# Changing a nanobody against a YolD-like protein

The surface this nanobody covers is mostly one helix of its target, a YolD-like family protein from Bacillaceae, together with a neighbouring hydrophobic patch. Every structure and binding outcome here comes from computation, and nothing has been measured.

Target sequence: MAHDRGSIKWTSLMIPEHVELLKRTWEELERKQKPMIDEQRQEEINVKLQMALKDALTVEIQYFENHDYHKVKGKIGNIDLQNKHIKIVDHCLPLENIIDVYVD

Starting nanobody: EVQLVESGGGLVQAGGSLRLSCAASGFISIFNDRTWYRQAPGKEREWVAAIDYNDVITYADSVKGRFTISRDNSKNTVYLQMNSLKPEDTAVYYCNVRSYQLLGPNPSYWGQGTQVTVSS

Computed backbone of the complex, before any changes:
Amino acid sequence: MAHDRGSIKWTSLMIPEHVELLKRTWEELERKQKPMIDEQRQEEINVKLQMALKDALTVEIQYFENHDYHKVKGKIGNIDLQNKHIKIVDHCLPLENIIDVYVD
Amino acid sequence: EVQLVESGGGLVQAGGSLRLSCAASGFISIFNDRTWYRQAPGKEREWVAAIDYNDVITYADSVKGRFTISRDNSKNTVYLQMNSLKPEDTAVYYCNVRSYQLLGPNPSYWGQGTQVTVSS
Repeated sequence: MAHDRGSIKWTSLMIPEHVELLKRTWEELERKQKPMIDEQRQEEINVKLQMALKDALTVEIQYFENHDYHKVKGKIGNIDLQNKHIKIVDHCLPLENIIDVYVD
Repeated sequence: EVQLVESGGGLVQAGGSLRLSCAASGFISIFNDRTWYRQAPGKEREWVAAIDYNDVITYADSVKGRFTISRDNSKNTVYLQMNSLKPEDTAVYYCNVRSYQLLGPNPSYWGQGTQVTVSS
């Protein structure tokens, strides 16, 4: 293995403690913050979800969970207004986690 | 913008009947409560009849057996059938809609009212 000080510095100087610190820092940077939804988007989501339930339309729901964004696509099975959940395919999503809705 | 328009009021003799309608325009959640109120001159507005989003119906004691609330969701309209009217039923009748949203606050909307006058 041909070495110079720059090459050795880049490959052989990473010690286990530094690797673990960088991994923790990287994981913290990957965590996303739940966005706030403004009034206009809330109104759009309200209309789209209820129209899709009424007319049995397929929707794609973007939701925030576990520090990241996720998507699910399908028909709405049920909206539980008292417990604030929506059932879509095999998912039961808290309404508060819904970020956006696209009607297919 | 949601708008409510009451109709069907008028002058009627005691013992007669009237049918009030309240048509809504604009978006209202499928989870909504419909309520009729009335206000006689010089009195506080009083609750008359309600139908909630589960179709559970309730009436004020003063109108039970004489008034019937119903709705037609295809026309976005609520009705109040008023039978055996008494002079005490004379009032401006208002409809109210409480819309339960999935996200955000639950707005309430009022109509402008329709006059019902029952002569003896």

Residues are numbered sequentially along each chain, not by an antibody scheme. The target helix presents Gln42, Ile45, Asn46, Val47, Leu49 and Gln50, and the patch includes Ile79, Leu81 and Leu95. The binder reaches them with Phe27 and Ser29 to Phe31 in CDR1, Tyr53 in CDR2, and Tyr100 to Leu103 in CDR3.

Each round changes the template, meaning the best design so far. Only changes that improve on it are carried forward.

## Round 1: I30A

Q: How does I30A affect predicted binding compared with the template?

A: It underperforms badly. Binder Ile30 hydrogen-bonds through its backbone to target Gln50, whereas the variant cannot be placed reliably on the target. Alanine keeps that backbone, so the larger side chain may supply packing or support the shape of CDR1.

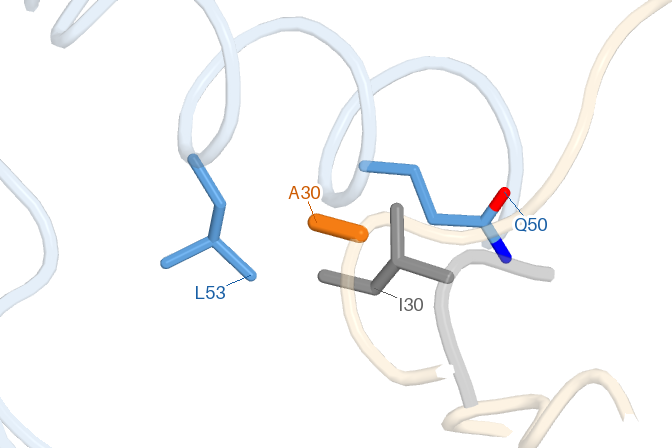
I30A beside target Gln50 and Leu53, with the old side chain gray, the new one orange and target residues blue. The close-ups each come from a single predicted structure, whose polar contacts are dashed; only those that persist from model to model count as bonds in the text.

## Round 2: L103F

Q: Would the L103F variant bind more weakly than the template, or more strongly?

A: Probably neither; the predictions are roughly equal. Like leucine, phenylalanine rests against target Gln42, Ile45 and Leu95. It trades a backbone hydrogen bond to target Asn46 for packing there, so this site seems to accept either hydrophobic shape.

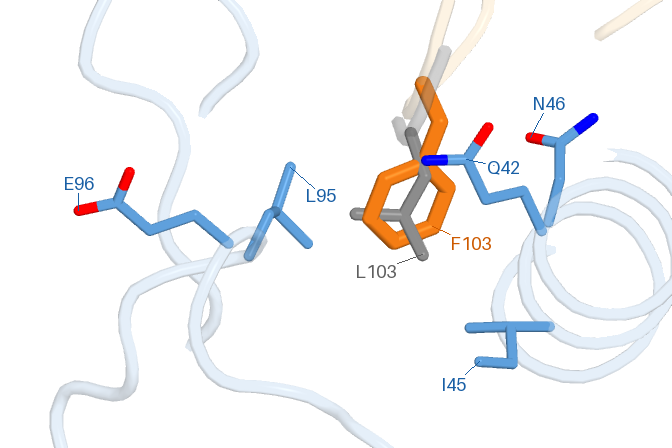
L103F with target Gln42, Ile45, Asn46, Leu95 and Glu96.

## Round 3: F31T+L103D

Q: Is binding diminished in the F31T+L103D variant?

A: Yes, predicted binding falls sharply, and no dependable pose emerges. Binder Phe31 covers target Ile79 and Leu81, while Leu103 covers Ile45 and Leu95. A small polar group and a carboxylate are both plausible misfits for such greasy surfaces, but their effects cannot be separated.

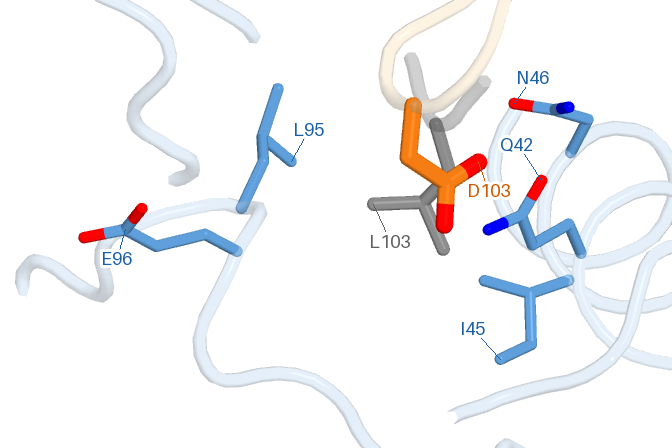
L103D, laid onto the earlier design's pose, with target Gln42, Ile45, Asn46, Leu95 and Glu96.

## Round 4: S29T+Y53M

Q: For binding, is S29T+Y53M an upgrade or a downgrade?

A: A large predicted downgrade. In the template, Ser29 hydrogen-bonds to target Gln50 and Tyr53 leans on target Leu81; the variant's placement is uncertain. Threonine's extra methyl could crowd CDR1, or methionine could replace the ring poorly. This round cannot tell which.

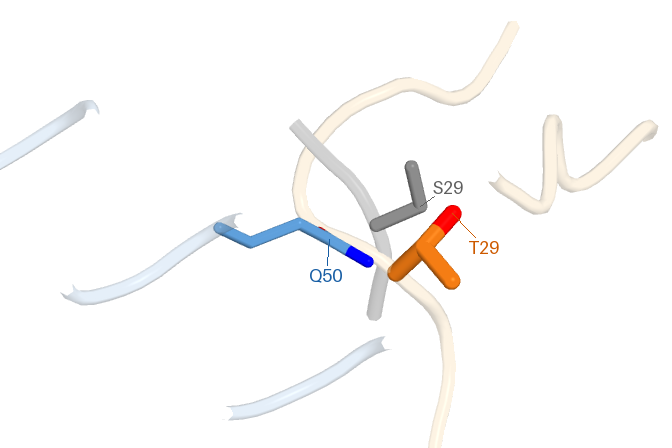
S29T beside target Gln50.

## Round 5: S29G

Q: How does S29G alone compare with the template?

A: It is predicted to outperform it, and becomes the new template. Glycine gives up serine's hydrogen bond and only grazes target Gln50, but binder Phe27 now packs against that residue. Removing the side chain may let CDR1 settle more comfortably against the helix.

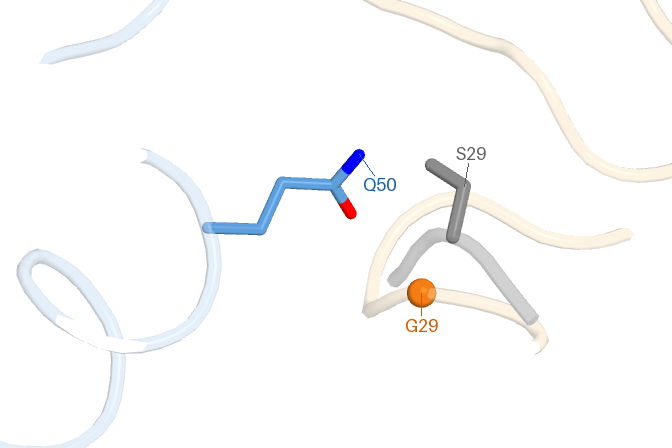
S29G beside target Gln50.

## Round 6: L102A+L103F

Q: Would L102A+L103F bind more weakly or more strongly?

A: Far more weakly, by prediction, with no trustworthy pose. The template's Leu102 reaches target Leu49, Gln50, Ile79 and Leu95, a span alanine cannot cover. Since L103F was tolerated earlier, suspicion falls on L102A, though the combination may matter.

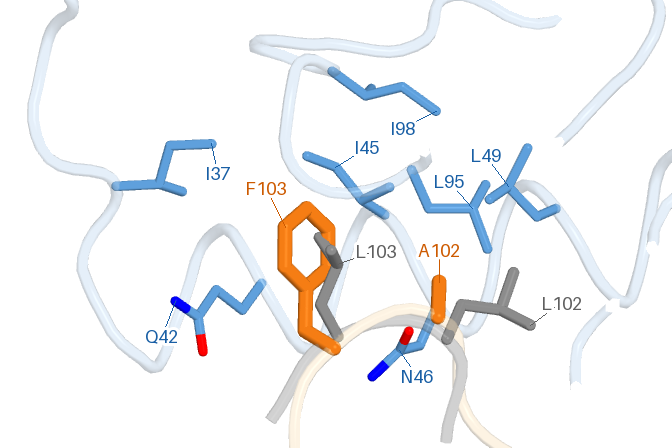
L102A+L103F with target residues including Ile45, Asn46, Leu49 and Leu95.

## Round 7: G29H

Q: Does G29H diminish binding?

A: Yes, severely in the prediction. Binder Gly29 just brushes target Gln50, and with histidine there the complex cannot be modelled with confidence. The ring may need room that the loop lacks, or the backbone may prefer glycine's flexibility.

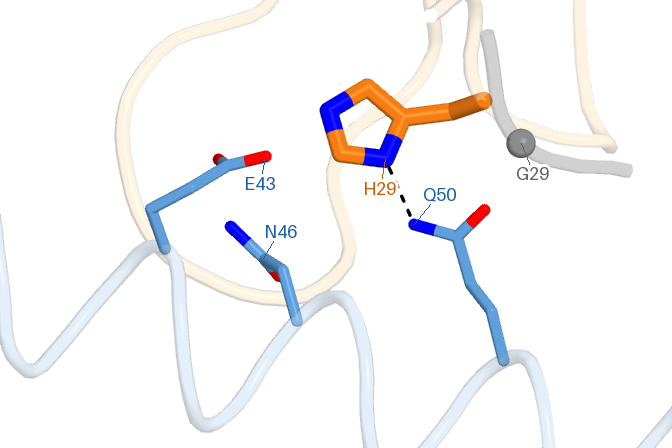
G29H with target Glu43, Asn46 and Gln50.

## Round 8: L103F

Q: On the Gly29 template, is L103F an upgrade or a downgrade?

A: Neither; it is a predicted sideways move. The ring again keeps leucine's packing on target Gln42, Ile45 and Leu95 and loses the backbone hydrogen bond to Asn46. Binder Leu102 gains packing on that asparagine as Gln101 loses it, with no evident net benefit.

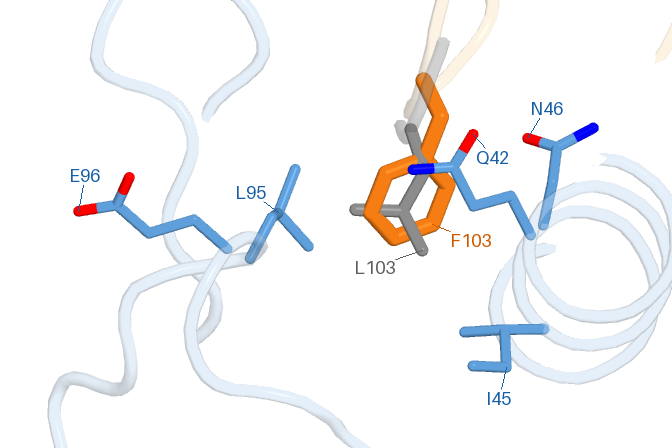
L103F with target Gln42, Ile45, Asn46, Leu95 and Glu96.

## Round 9: F27Y

Q: How does F27Y affect predicted binding?

A: It roughly matches the template. Both rings pack on target Val47, and tyrosine replaces packing on target Gln50 with a hydrogen bond. Such a bond competes with water, which may explain why it brings no gain.

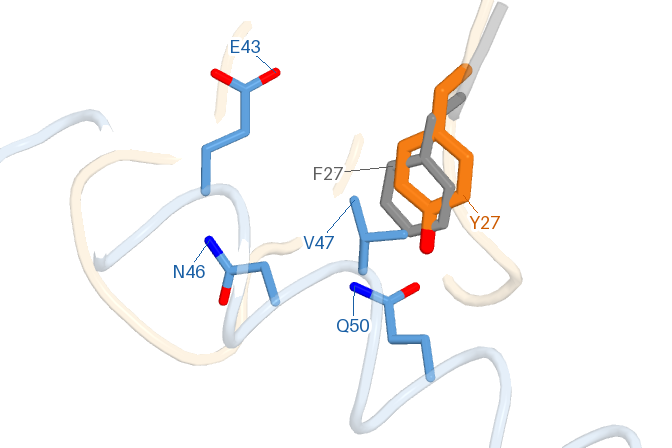
F27Y with target Glu43, Asn46, Val47 and Gln50.

## Round 10: L102Y

Q: Would L102Y make binding weaker or stronger?

A: Weaker, according to the prediction. Tyrosine keeps leucine's contacts and adds packing on target Asn46 and Leu81. However, CDR1 loses Phe27's contact with target Val47, Ile30's hydrogen bond to Gln50 and Phe31's contact with Ile79. The larger ring appears to dislodge the neighbouring loop.

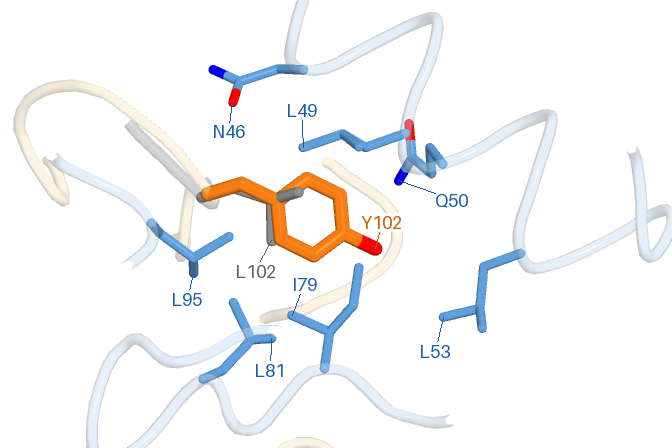
L102Y with target Asn46, Leu49, Gln50, Leu53, Ile79, Leu81 and Leu95.

## Round 11: Y53F+L102A

Q: Is binding diminished by Y53F+L102A?

A: Yes, predicted binding declines. Binder Phe53 loses tyrosine's steady contact with target Leu81. Ala102 keeps the backbone hydrogen bond to target Asn46 and touches Leu95, but no longer reaches Leu49, Gln50 or Ile79. Binder Ile30 and Phe31 also lose packing. An underfilled hydrophobic site is plausible, although either change could contribute.

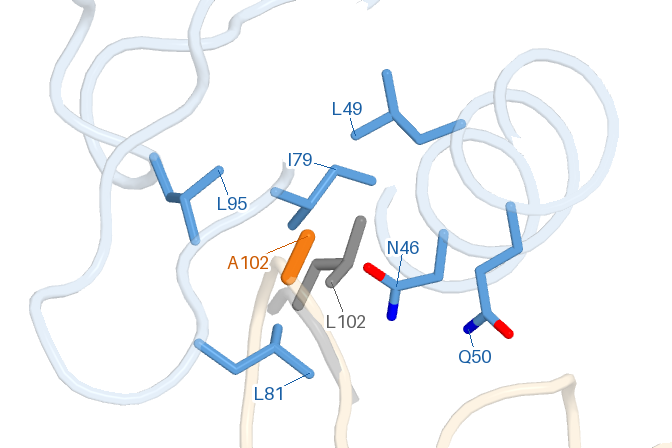
L102A with target Asn46, Leu49, Gln50, Ile79, Leu81 and Leu95.

## Round 12: Y53K

Q: Is Y53K an upgrade or a downgrade?

A: Neither, as modelled. Lysine packs on target Leu81 as tyrosine does, presumably through its long hydrocarbon stem, so this CDR2 contact seems not to need a ring. A new backbone hydrogen bond from binder Gln101 to target Lys84 brings no clear advantage.

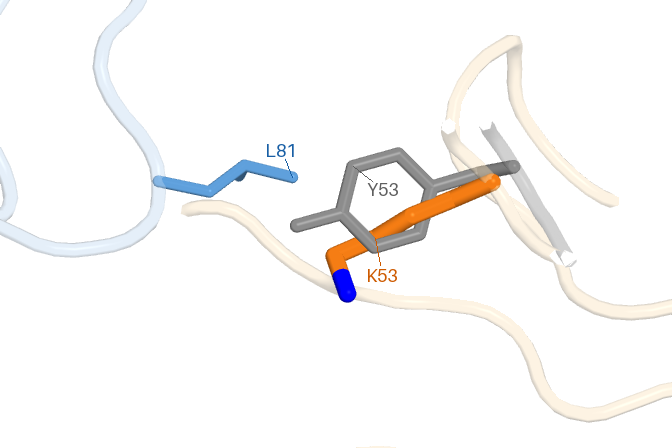
Y53K beside target Leu81.

## Round 13: G29F

Q: How does G29F fare against the template?

A: It is predicted to fall far short. Phenylalanine packs on target Asn46 and Gln50, where glycine makes scant contact. Meanwhile binder Ile30 loses target Leu53, and Leu102 loses Gln50. Bulk here seems to disturb more useful packing nearby.

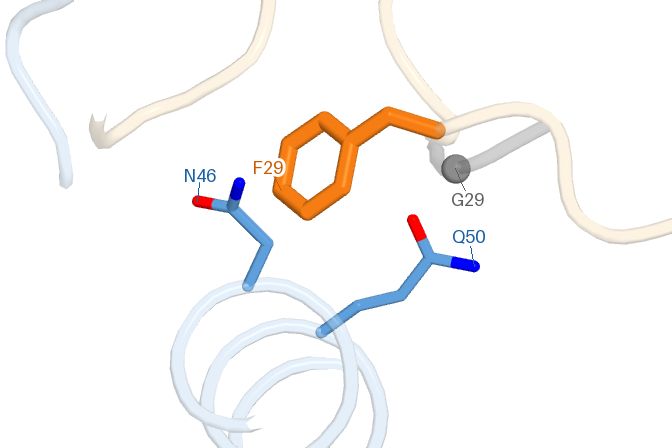
G29F with target Asn46 and Gln50.

## Round 14: F27W

Q: Would the F27W variant bind more weakly or more strongly?

A: More strongly, by prediction, so Trp27 joins Gly29 in the template. Tryptophan keeps phenylalanine's packing on target Val47 and Gln50 and extends it to Asn46. Its broader ring probably covers more of the helix face.

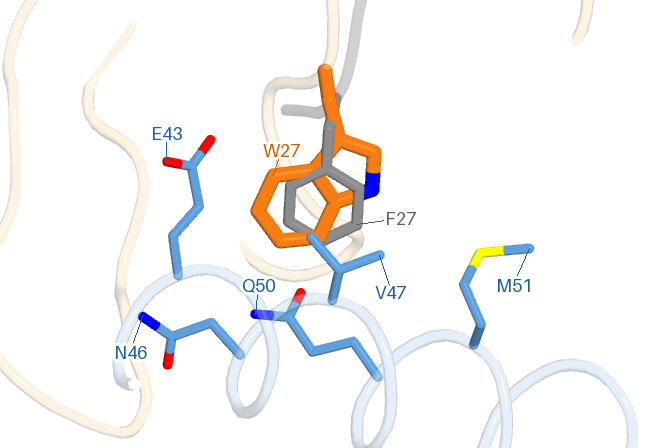
F27W with target Glu43, Asn46, Val47, Gln50 and Met51.

## Round 15: Y100H+Q101K

Q: Is binding diminished in the Y100H+Q101K variant?

A: No; predicted binding is enhanced, and both changes enter the template. His100 keeps tyrosine's contact with target Leu81. Lys101 still packs on target Asn46 but exchanges glutamine's hydrogen bond there for a salt bridge with Glu43. Binder Phe31 also gains contact with target Leu53. The charge pair is an attractive explanation, but neither change is tested alone.

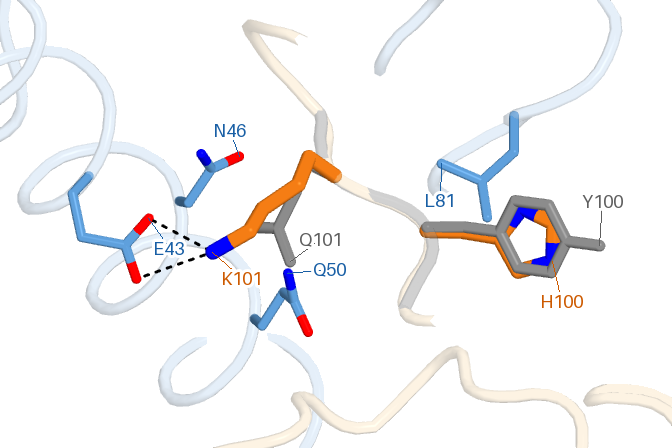
Y100H+Q101K with target Glu43, Asn46, Gln50 and Leu81.

## Round 16: L103K

Q: For binding, is L103K an upgrade or a downgrade?

A: A steep downgrade in the prediction. Lysine abandons leucine's contacts with target Gln42, Ile45, Asn46 and Leu95 and lies against Glu96. The pose shifts, taking binder Trp27 away from target Val47, Gln50 and Met51 and onto Glu43. A charge seems poorly suited to the hydrophobic site that leucine occupies.

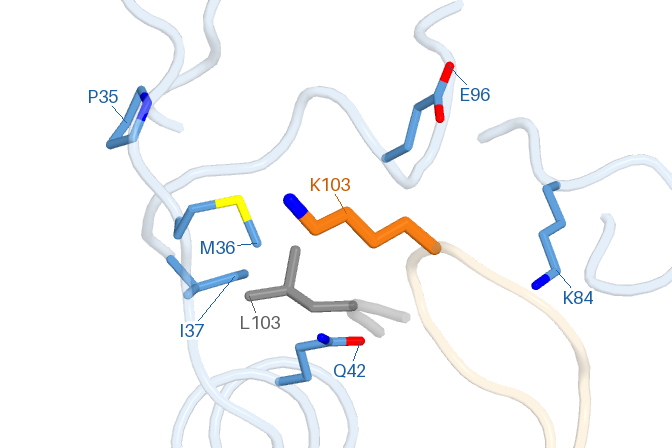
L103K, with the old binder laid onto the new pose, near target residues including Ile37, Gln42, Lys84 and Glu96.

## Round 17: G29M

Q: How does G29M affect the binder?

A: It is predicted to underperform by a wide margin. Unlike glycine, methionine packs on target Asn46 and Gln50, and binder Phe31 and His100 gain backbone hydrogen bonds to that glutamine. Yet binder Trp27 loses target Gln50 and Met51. Even a flexible side chain appears to crowd this position.

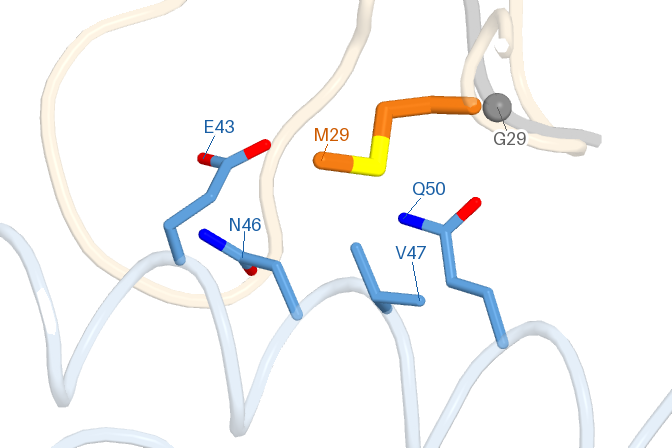
G29M with target Glu43, Asn46, Val47 and Gln50.

## Round 18: L103F+N106S

Q: Would L103F+N106S weaken or strengthen binding?

A: Probably neither; the predictions are about level. Phe103 again covers target Gln42, Ile45 and Leu95 without leucine's backbone hydrogen bond, while binder His100 gains one to target Gln50. Further along CDR3, neither Asn106 nor Ser106 touches the target consistently.

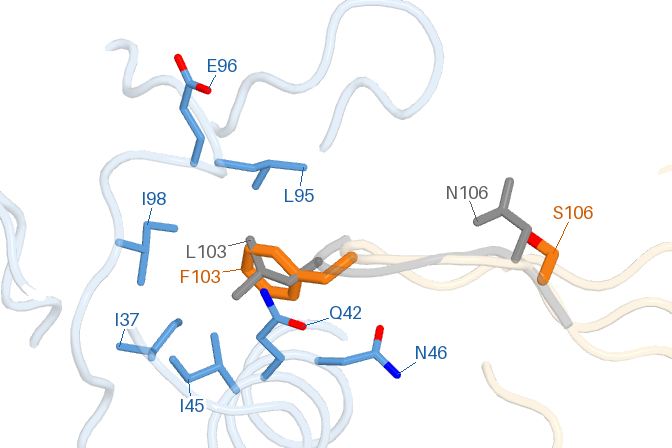
L103F+N106S with target residues including Gln42, Ile45, Asn46 and Leu95.

## Round 19: R98K

Q: Does R98K diminish binding?

A: No, predicted binding is about unchanged. Binder position 98 in CDR3 makes no lasting target contact as arginine or lysine, and the positive charge is conserved. The template stays as it is.

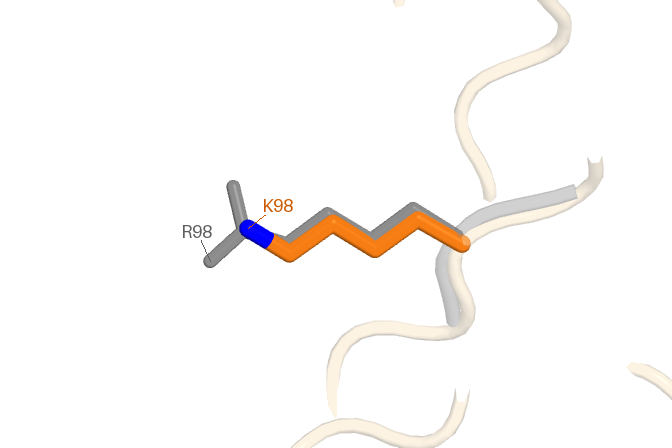
R98K, with no target residue close enough to draw.

## What the target wants

The best design carries F27W+S29G+Y100H+Q101K. Its interface is modelled with confidence, and it is predicted to bind far better than the starting nanobody.

Final nanobody: EVQLVESGGGLVQAGGSLRLSCAASGWIGIFNDRTWYRQAPGKEREWVAAIDYNDVITYADSVKGRFTISRDNSKNTVYLQMNSLKPEDTAVYYCNVRSHKLLGPNPSYWGQGTQVTVSS

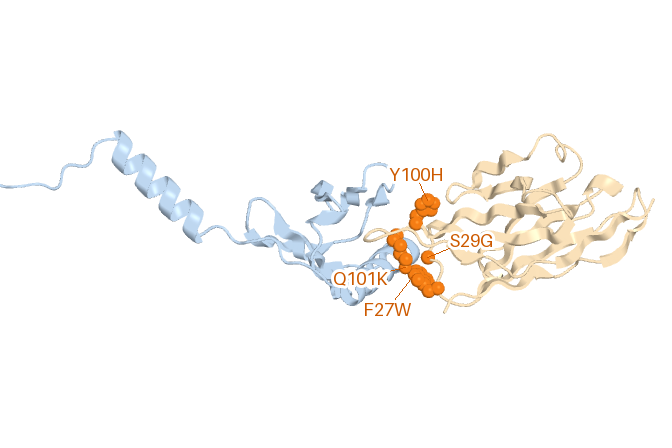
The whole final complex, with the target pale blue, the binder pale orange and side chains that differ from the start as orange spheres.

In CDR1, the predictions favor a broad aromatic at binder position 27, best met by tryptophan lying over target Val47, Gln50 and Met51. They favor glycine at 29 and retaining Ile30, whose backbone hydrogen-bonds to target Gln50. Binder Phe31 covers target Leu53, Ile79 and Leu81, though it is never changed alone.

In CDR3, they favor leucine at 102, reaching target Leu49, Ile79, Leu81 and Leu95, and leucine or phenylalanine at 103, against Ile45 and Leu95. Both leucines hydrogen-bond through their backbones to target Asn46. Binder His100 and Lys101 are favored as a pair, with the lysine meeting target Glu43. Binder positions 53, 98 and 106 tolerate lysine, lysine and serine, respectively.

The predictions argue against bulk at binder position 29, alanine at 30, tyrosine or probably alanine at 102, and a charge at 103. Added contacts are a poor guide when they cost the packing of neighbouring residues.